# Shaping a minibinder against MoaE

The target is MoaE, a bacterial protein of molybdenum cofactor biosynthesis. The site spans two helical stretches, neighbouring strands and the C-terminal tail.

Target sequence: MDRAHDLPQIFAVLLRPGVAIQPEELDTFVRGAGEGAVVTFAGIVRPLENGKPIEGLEYEWHATLAERELQKVVRDVASRYNLLRAACAHRTGFVAVGEPAVYIAVSALHRQAAFEACAALITELKRQVPIWKVVRGADFSGYRYLEEENHAIH

Starting minibinder, 91 residues: MVKLYYNPDSGIPLEELREIKRETERAVERVLEMGVEPGEEVRLSENITVFRSEKPGRIYVVARVGNYKAAVLVRLEGDRILSLSVIRMGR

Folding the sequences together gives this model.
């Protein structure tokens, strides 16, 4: 027996560079479990960064490390909120303005758990999963969430 | 001196960040001496695991220091460390 305590069914993946999210795959995964609610979230690359137009975001990652952490976050949230199923796909590499970089779907017996879990999942994903973002503009690039990270030590 | 970039909202105290930096630099030096191949994962201790990327100039280190677990992106040119960037991993 793999586990002493069963976890809700989860599907969590980092997509290879250039591979677009297929929301219907995640939507299908979370249905059919007796759910009374499904909540979804799409994180979309916005066109401005600190008031400047950008072309997109480049997501750097180590595939094995980041995928393990993504799966852990999804599993922990699904357990905490007693979800029936939870799914998350995150893109890697370059993602252009207007494209979804992350998609989440969760199913639960009732709507409150579904809404709360979806919000928690995106928050914890951003906090804990080691994916580094690089802003890409027409004539600039750099770790632009890293302007907030002008914080450095020697 | 090589800089370690971090998110101030992560809650990792400065002393632990300095230790993460030292442990990461030591781990990278050791992996380069060992000749670890791109794409390999090496556990150096209970607290330190190194992931060498297939992408040139990238090494990732997971370090446990005090009560904190961190992932560190190490950018290199050849064997020279250019920078470190820390993300606090889950408790």
């Amino acid at each position: 027996m793999d586990r002493a305590h069963d976890l809700p069914q989860i599907f969590a993946v980092l997509l290879r560079p250039g591979v677009a999210i297929q929301p219907e795959e995640l939507d299908t995964f979370v249905r059919g479990a007796g759910e009374g609610a499904v909540v979804t979230f799409a994180g979309i690359v916005r066109p401005l960064e600190n008031g400047k137009p950008i072309e997109g975001l480049e997501y750097e990652w180590h595939a094995t490390l980041a995928e393990r952490e993504l799966q852990k976050v999804v599993r922990d949230v699904a357990s905490r909120y007693n979800l029936l199923r939870a799914a998350c796909a995150h893109r890697t590499g370059f993602v252009a303005v207007g494209e979804p970089a992350v998609y989440i779907a969760v199913s639960a017996l009732h709507r409150q758990a579904a809404f709360e879990a979806c919000a928690a999942l995106i928050t914890e994903l951003k906090r804990q999963v080691p994916i580094w973002k690089v802003v890409r503009g027409a004539d600039f690039s750099g770790y632009r969430y890293l302007e907030e990270e002008n914080h450095a030590i020697h | 001196m090589v800089k370690l970039y971090y998110n101030p909202d992560s809650g990792i105290p400065l002393e632990e960040l300095r230790e993460i930096k030292r442990e990461t630099e030591r781990a990278v030096e050791r992996v380069l001496e060992m000749g670890v191949e791109p794409g390999e994962e090496v556990r150096l201790s209970e607290n330190i695991t190194v992931f060498r990327s297939e992408k040139p100039g990238r090494i990732y280190v997971v370090a446990r220091v005090g009560n904190y677990k961190a992932a560190v992106l190490v950018r290199l040119e050849g064997d020279r460390i250019l920078s470190l960037s820390v993300i606090r991993m889950g408790r």

Every structure and outcome here is a computer prediction, not a measurement. Each trial makes one or two replacements in the current lead, the best design so far, and is compared with it.

## The tail and the outer strands

Trial 1 combines Y5F and E41Y. Binder Y5 rests against target A152, while binder E41 forms a salt bridge with target R68. The takeaway is that predicted binding deteriorates. F5 keeps its contact, but Y41 finds no steady partner, making the lost charge pair the likelier cause.

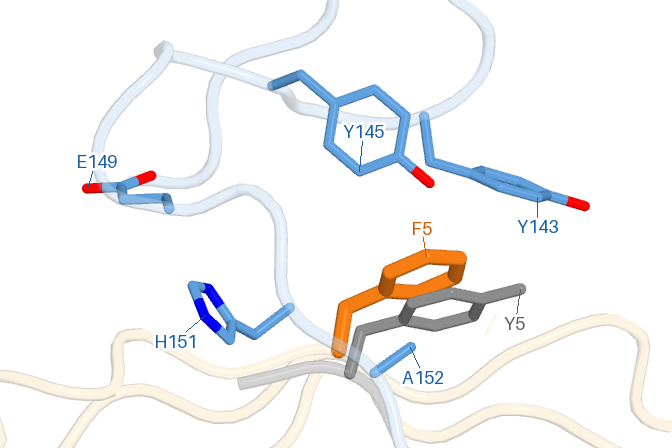
Y5F near target Y143, H151 and A152, with the old side chain gray, the new one orange and target residues blue. Here and below, any dashes link polar atoms that lie close in one sampled model; only those that persist from model to model count as bonds in the text.

Trial 2 makes V2F and K3A. Binder V2 grazes the target's tail, and K3 lies against its A152 and H154. The pair seems to leave predicted affinity intact. F2 stays peripheral and A3 retains target H154, suggesting that the long lysine adds little.

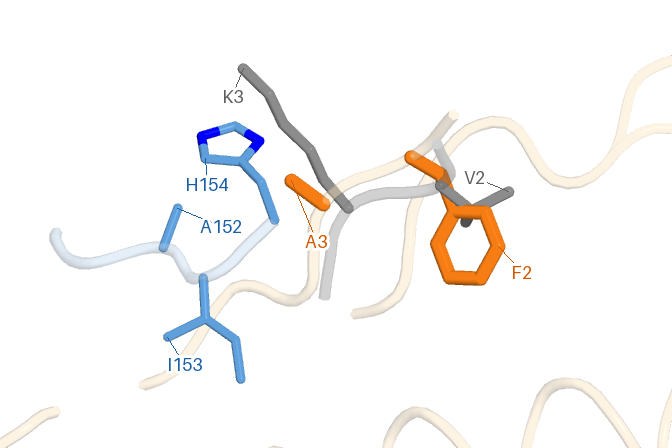
V2F and K3A beside target A152, I153 and H154.

Trial 3 tests S85A in strand 6, where the serine has a backbone hydrogen bond to target W132. For this variant, computed affinity holds steady. Alanine keeps that bond, which needs no hydroxyl, and adds a contact with target L146.

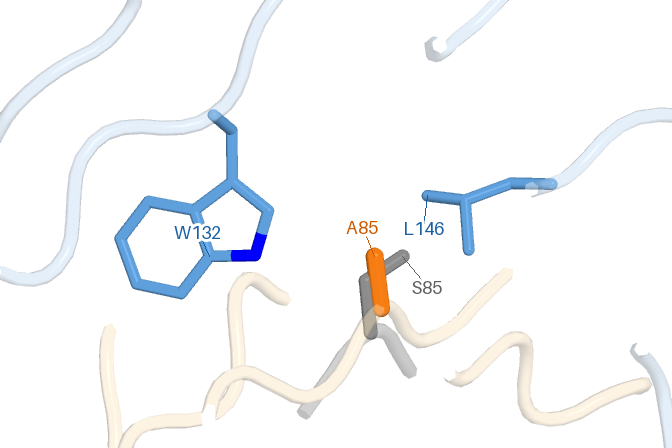
S85A with target W132 and L146.

## The loops at the rim

Trial 4 pairs K3S, at the lysine touching the target's tail, with G90T, at a glycine that skims target E69, K72 and Q128. Compared with the current lead, they produce equivalent modelled binding. S3 nearly loses the tail while T90 settles against target Q128; the effects may be small or may cancel.

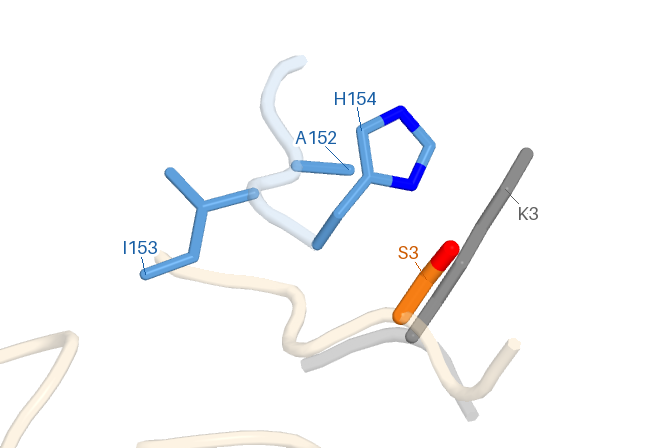
K3S beside target A152, I153 and H154.

Trial 5 introduces G11D and R43E at positions with no steady target contact. The takeaway: predicted binding holds steady. D11 forms a salt bridge with target R127, and E43 remains unengaged. The pose shifts and trades one set of tail contacts for another, possibly offsetting the new bridge.

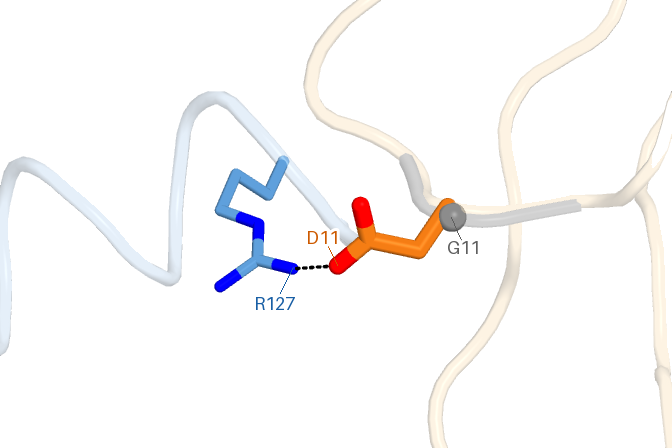
G11D near target R127, with the old binder laid onto the new pose.

Trial 6 revisits the lightly engaged binder G90 with G90S alone. It seems to leave expected affinity intact. Serine hydrogen-bonds to target E69 and meets target K72, but a bond at the rim may only repay the cost of displacing water.

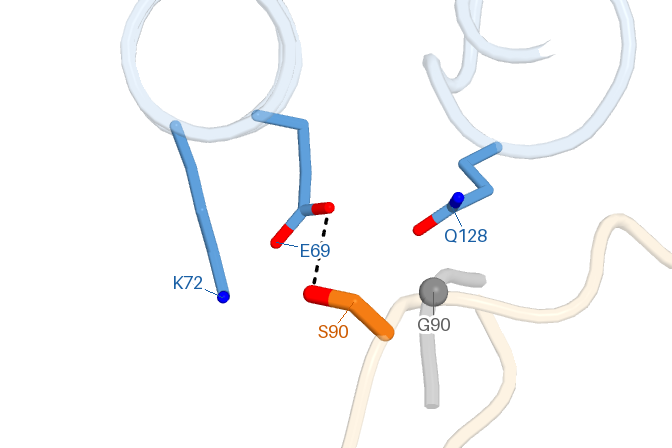
G90S among target E69, K72 and Q128.

## The sheet face and its flanks

Trial 7 makes L73F in strand 5, where leucine lies against target W132 and Y143. For this variant, predicted affinity declines. Phenylalanine keeps W132 but exchanges Y143 for target E60, and a nonpolar ring is probably a poor neighbour for that carboxylate.

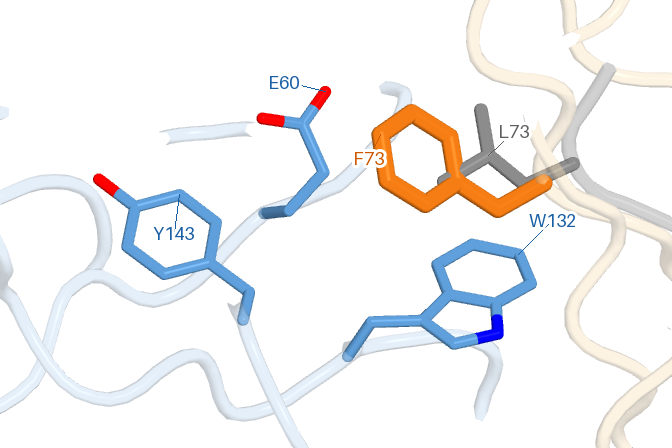
L73F with target E60, W132 and Y143.

Trial 8 replaces the same leucine through L73P. Against the current lead, this produces looser modelled binding. Proline reaches only target W132. It also lacks a backbone NH and fits strands poorly, so it may disturb the binder's sheet.

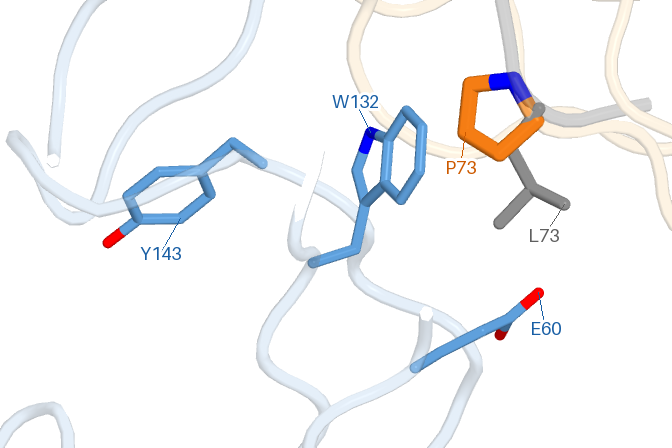
L73P with target E60, W132 and Y143.

Trial 9 combines V2I, at the fringe of the tail contact, with R75W, whose arginine leans on target Y143. Here the takeaway is unchanged predicted binding. I2 remains marginal, while W75 spreads over target E60, V134, Y143 and Y145, hydrogen-bonding to the last. The contacts do not explain why this broader footprint brings no gain.

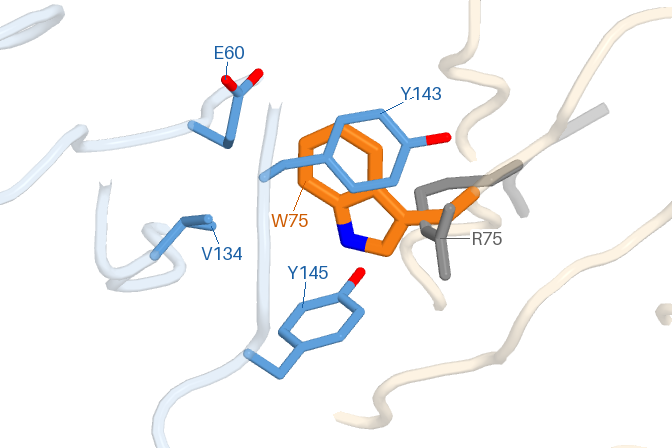
R75W among target E60, V134, Y143 and Y145.

Trial 10 makes L17A and E41Q. Binder L17, in the helix, only brushes target I153, and binder E41 pairs with target R68. The replacements seem to diminish computed affinity. A17 is still marginal, and Q41 has no steady contact. Glutamine has roughly glutamate's shape without its charge, so this and trial 1 both point to the salt bridge, though neither isolates it.

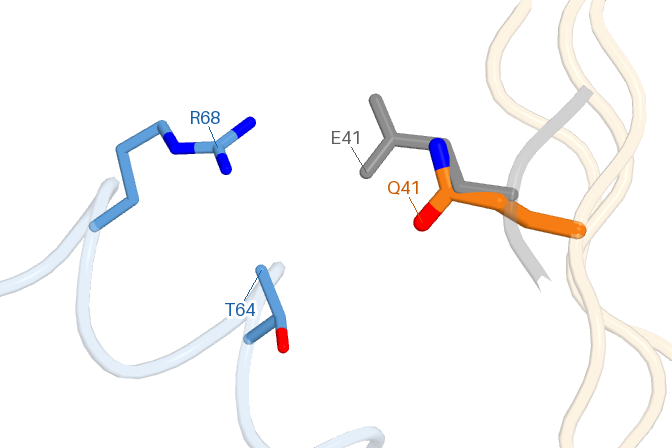
E41Q near target T64 and R68.

Trial 11 tests L73Q, again at the leucine touching target W132 and Y143. For this variant, predicted affinity improves, and it succeeds the starting design as the current lead. Glutamine stays against W132 and hydrogen-bonds to target E60. Unlike leucine, phenylalanine or proline, it offers both methylene groups for the ring and an amide for the acid, which probably suits this mixed surface.

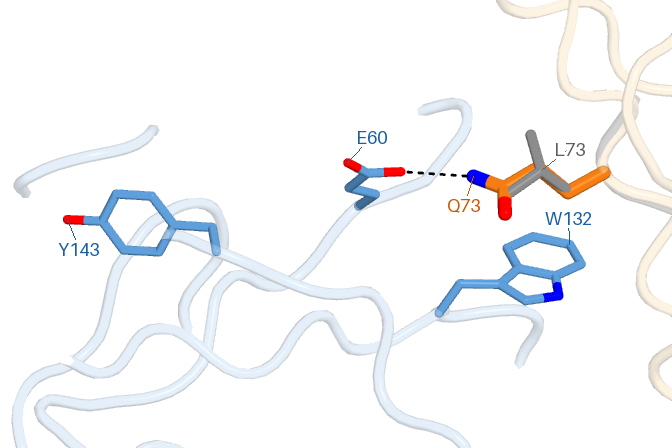
L73Q with target E60, W132 and Y143.

Trial 12 joins F51L and S85A. In the current lead, F51 touches target H62, and S85 bonds to target W132 through both backbone and side chain. Together the replacements produce tighter modelled binding, and both are carried forward. L51 contacts target H62 and L65, while A85 keeps the backbone bond and meets target Y143. The pose shifts, bringing binder Y5 onto target Y143 and L146 and binder R75 into a salt bridge with target E60. S85A alone was neutral before Q73 was present, so the gain could reflect F51L, the new context or both.

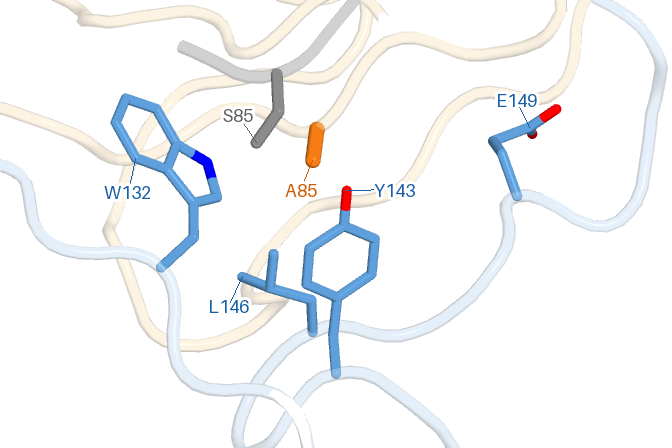
S85A among target W132, Y143, L146 and E149.

Trial 13 makes V62F and A85H. Binder V62 sits against target L65, and binder A85 against target Y143. The takeaway is that predicted binding deteriorates sharply. F62 has no steady contact, and although H85 bonds to target W132 and N150, the pose shifts and binder Y5 loses its partners Y143, L146 and E148. One or both larger side chains may be too bulky for the previous fit.

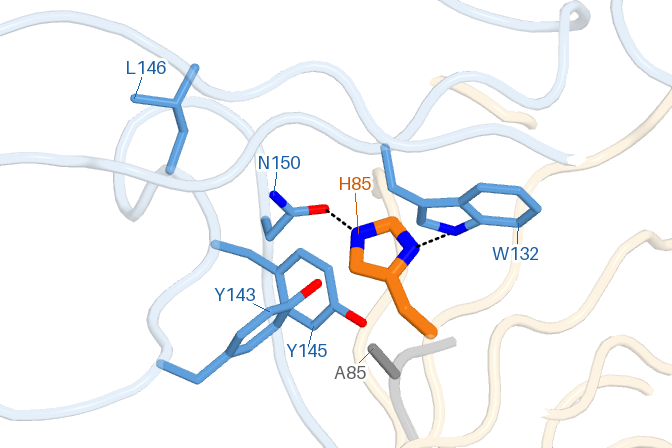
A85H near target W132, Y143, Y145 and N150.

Trial 14 applies Q73L and A85S, restoring two starting residues. Binder Q73 now hydrogen-bonds to target E60 and Y143, and binder A85 touches that same tyrosine. The pair seems to diminish computed affinity greatly. In a shifted pose, L73 and S85 retain only target W132, and binder R75 loses its bond to Y143. This suggests that Q73 and A85 help hold that tyrosine, and that L51 cannot sustain the gain alone.

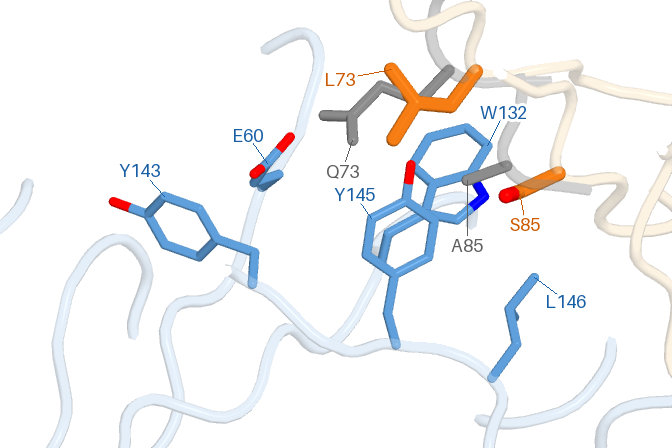
Q73L and A85S with target E60, W132 and Y143.

Trial 15 couples Y60A with Q73L. Binder Y60 lies against target W61, H62 and W132 and bonds to the W61 backbone; binder Q73 links target E60 and Y143. For this variant, expected affinity declines steeply. The pose moves, A60 reaches only target H62, and L73 touches target E60, W132 and F140 without hydrogen bonds. Losing aromatic packing and losing polar bonds probably both matter, but their shares are unknown.

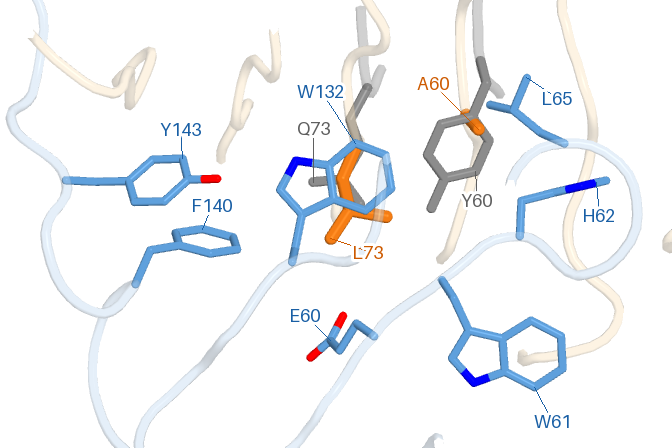
Y60A and Q73L among target E60, W61, H62, W132 and Y143.

## The edges of the interface

Trial 16 makes R18E and G90H. Binder R18 forms a salt bridge with target E149 and touches target I153, while binder G90 grazes target R127 and Q128. Relative to the current lead, the pair produces tighter predicted binding, and both are kept. H90 lies against R127, hydrogen-bonds to it through backbone and side chain, and adds a backbone bond to Q128. E18 puts a negative charge near target E149, so histidine is the likelier contributor, although it is not tested alone.

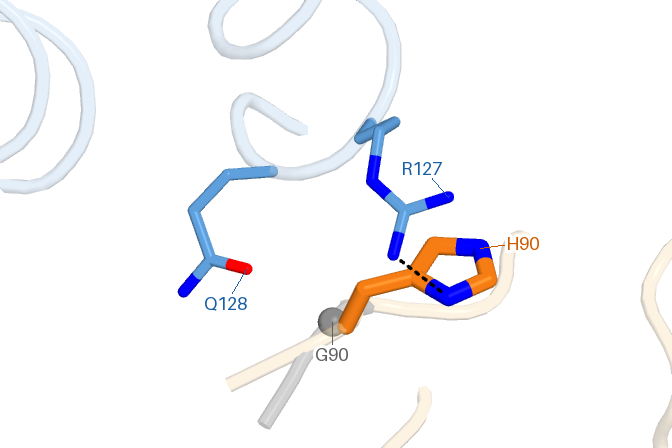
G90H beside target R127 and Q128.

Trial 17 combines Y6F and K55Q. Binder Y6 pairs its backbone with target E147 and touches target E149, while binder K55 by now scarcely reaches target E60. The takeaway: modelled binding holds steady, and the current lead stays. F6 preserves both contacts and Q55 has no steady partner, so neither the hydroxyl nor the charge appears essential.

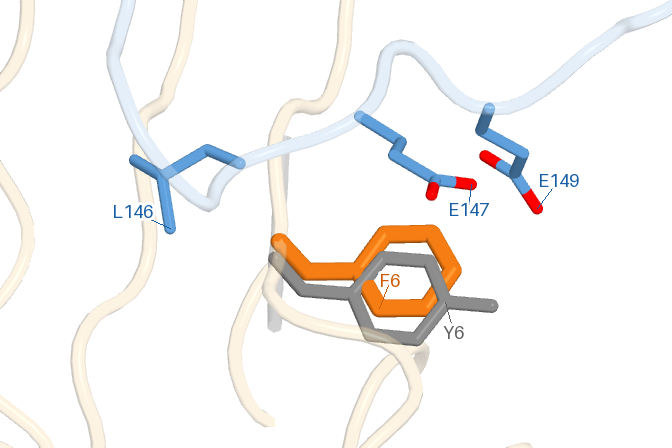
Y6F beside target L146, E147 and E149.

## The whole interface

The best design comes from trial 16 and carries R18E, F51L, L73Q, S85A and G90H. Its predicted binding is far better than the starting design's, and its interface is modelled with confidence.

Final sequence: MVKLYYNPDSGIPLEELEEIKRETERAVERVLEMGVEPGEEVRLSENITVLRSEKPGRIYVVARVGNYKAAVQVRLEGDRILSLAVIRMHR

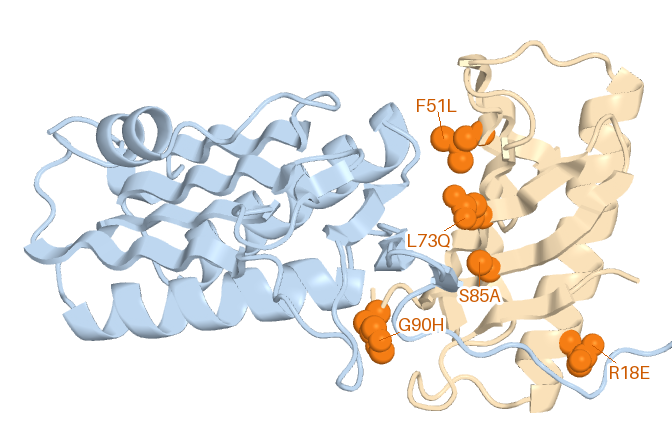
The final complex, with the target pale blue, the binder pale orange and side chains that differ from the start as orange spheres.

The predictions favor a binder sheet that covers target W132 while giving nearby polar groups suitable partners. Binder Y60, A71 and I87 supply aromatic and aliphatic packing. Position 73 does best with glutamine, which touches W132 and bonds to target E60 and Y143, while binder R58 and R75 offer E60 positive charge. Modest nonpolar side chains complete this face: binder L51 and V62 against target L65, and binder A85 against target Y143.

Around that centre, the predictions favor an acid at binder position 41 opposite target R68, and histidine at 90 beside target R127 and Q128, though the latter is seen only alongside E18. The binder's first strand holds the target's tail through backbone bonds at L4 and Y6 and packing at Y5, and it tolerates the replacements tried at 2, 3 and 6.

The predictions argue against phenylalanine or proline at 73, a return to leucine there, removing the charge at 41, and enlarging 62 and 85 together. Trimming Y60 is also suspect. Added contacts alone, as with tryptophan at 75 or serine at 90, do not ensure better predicted binding.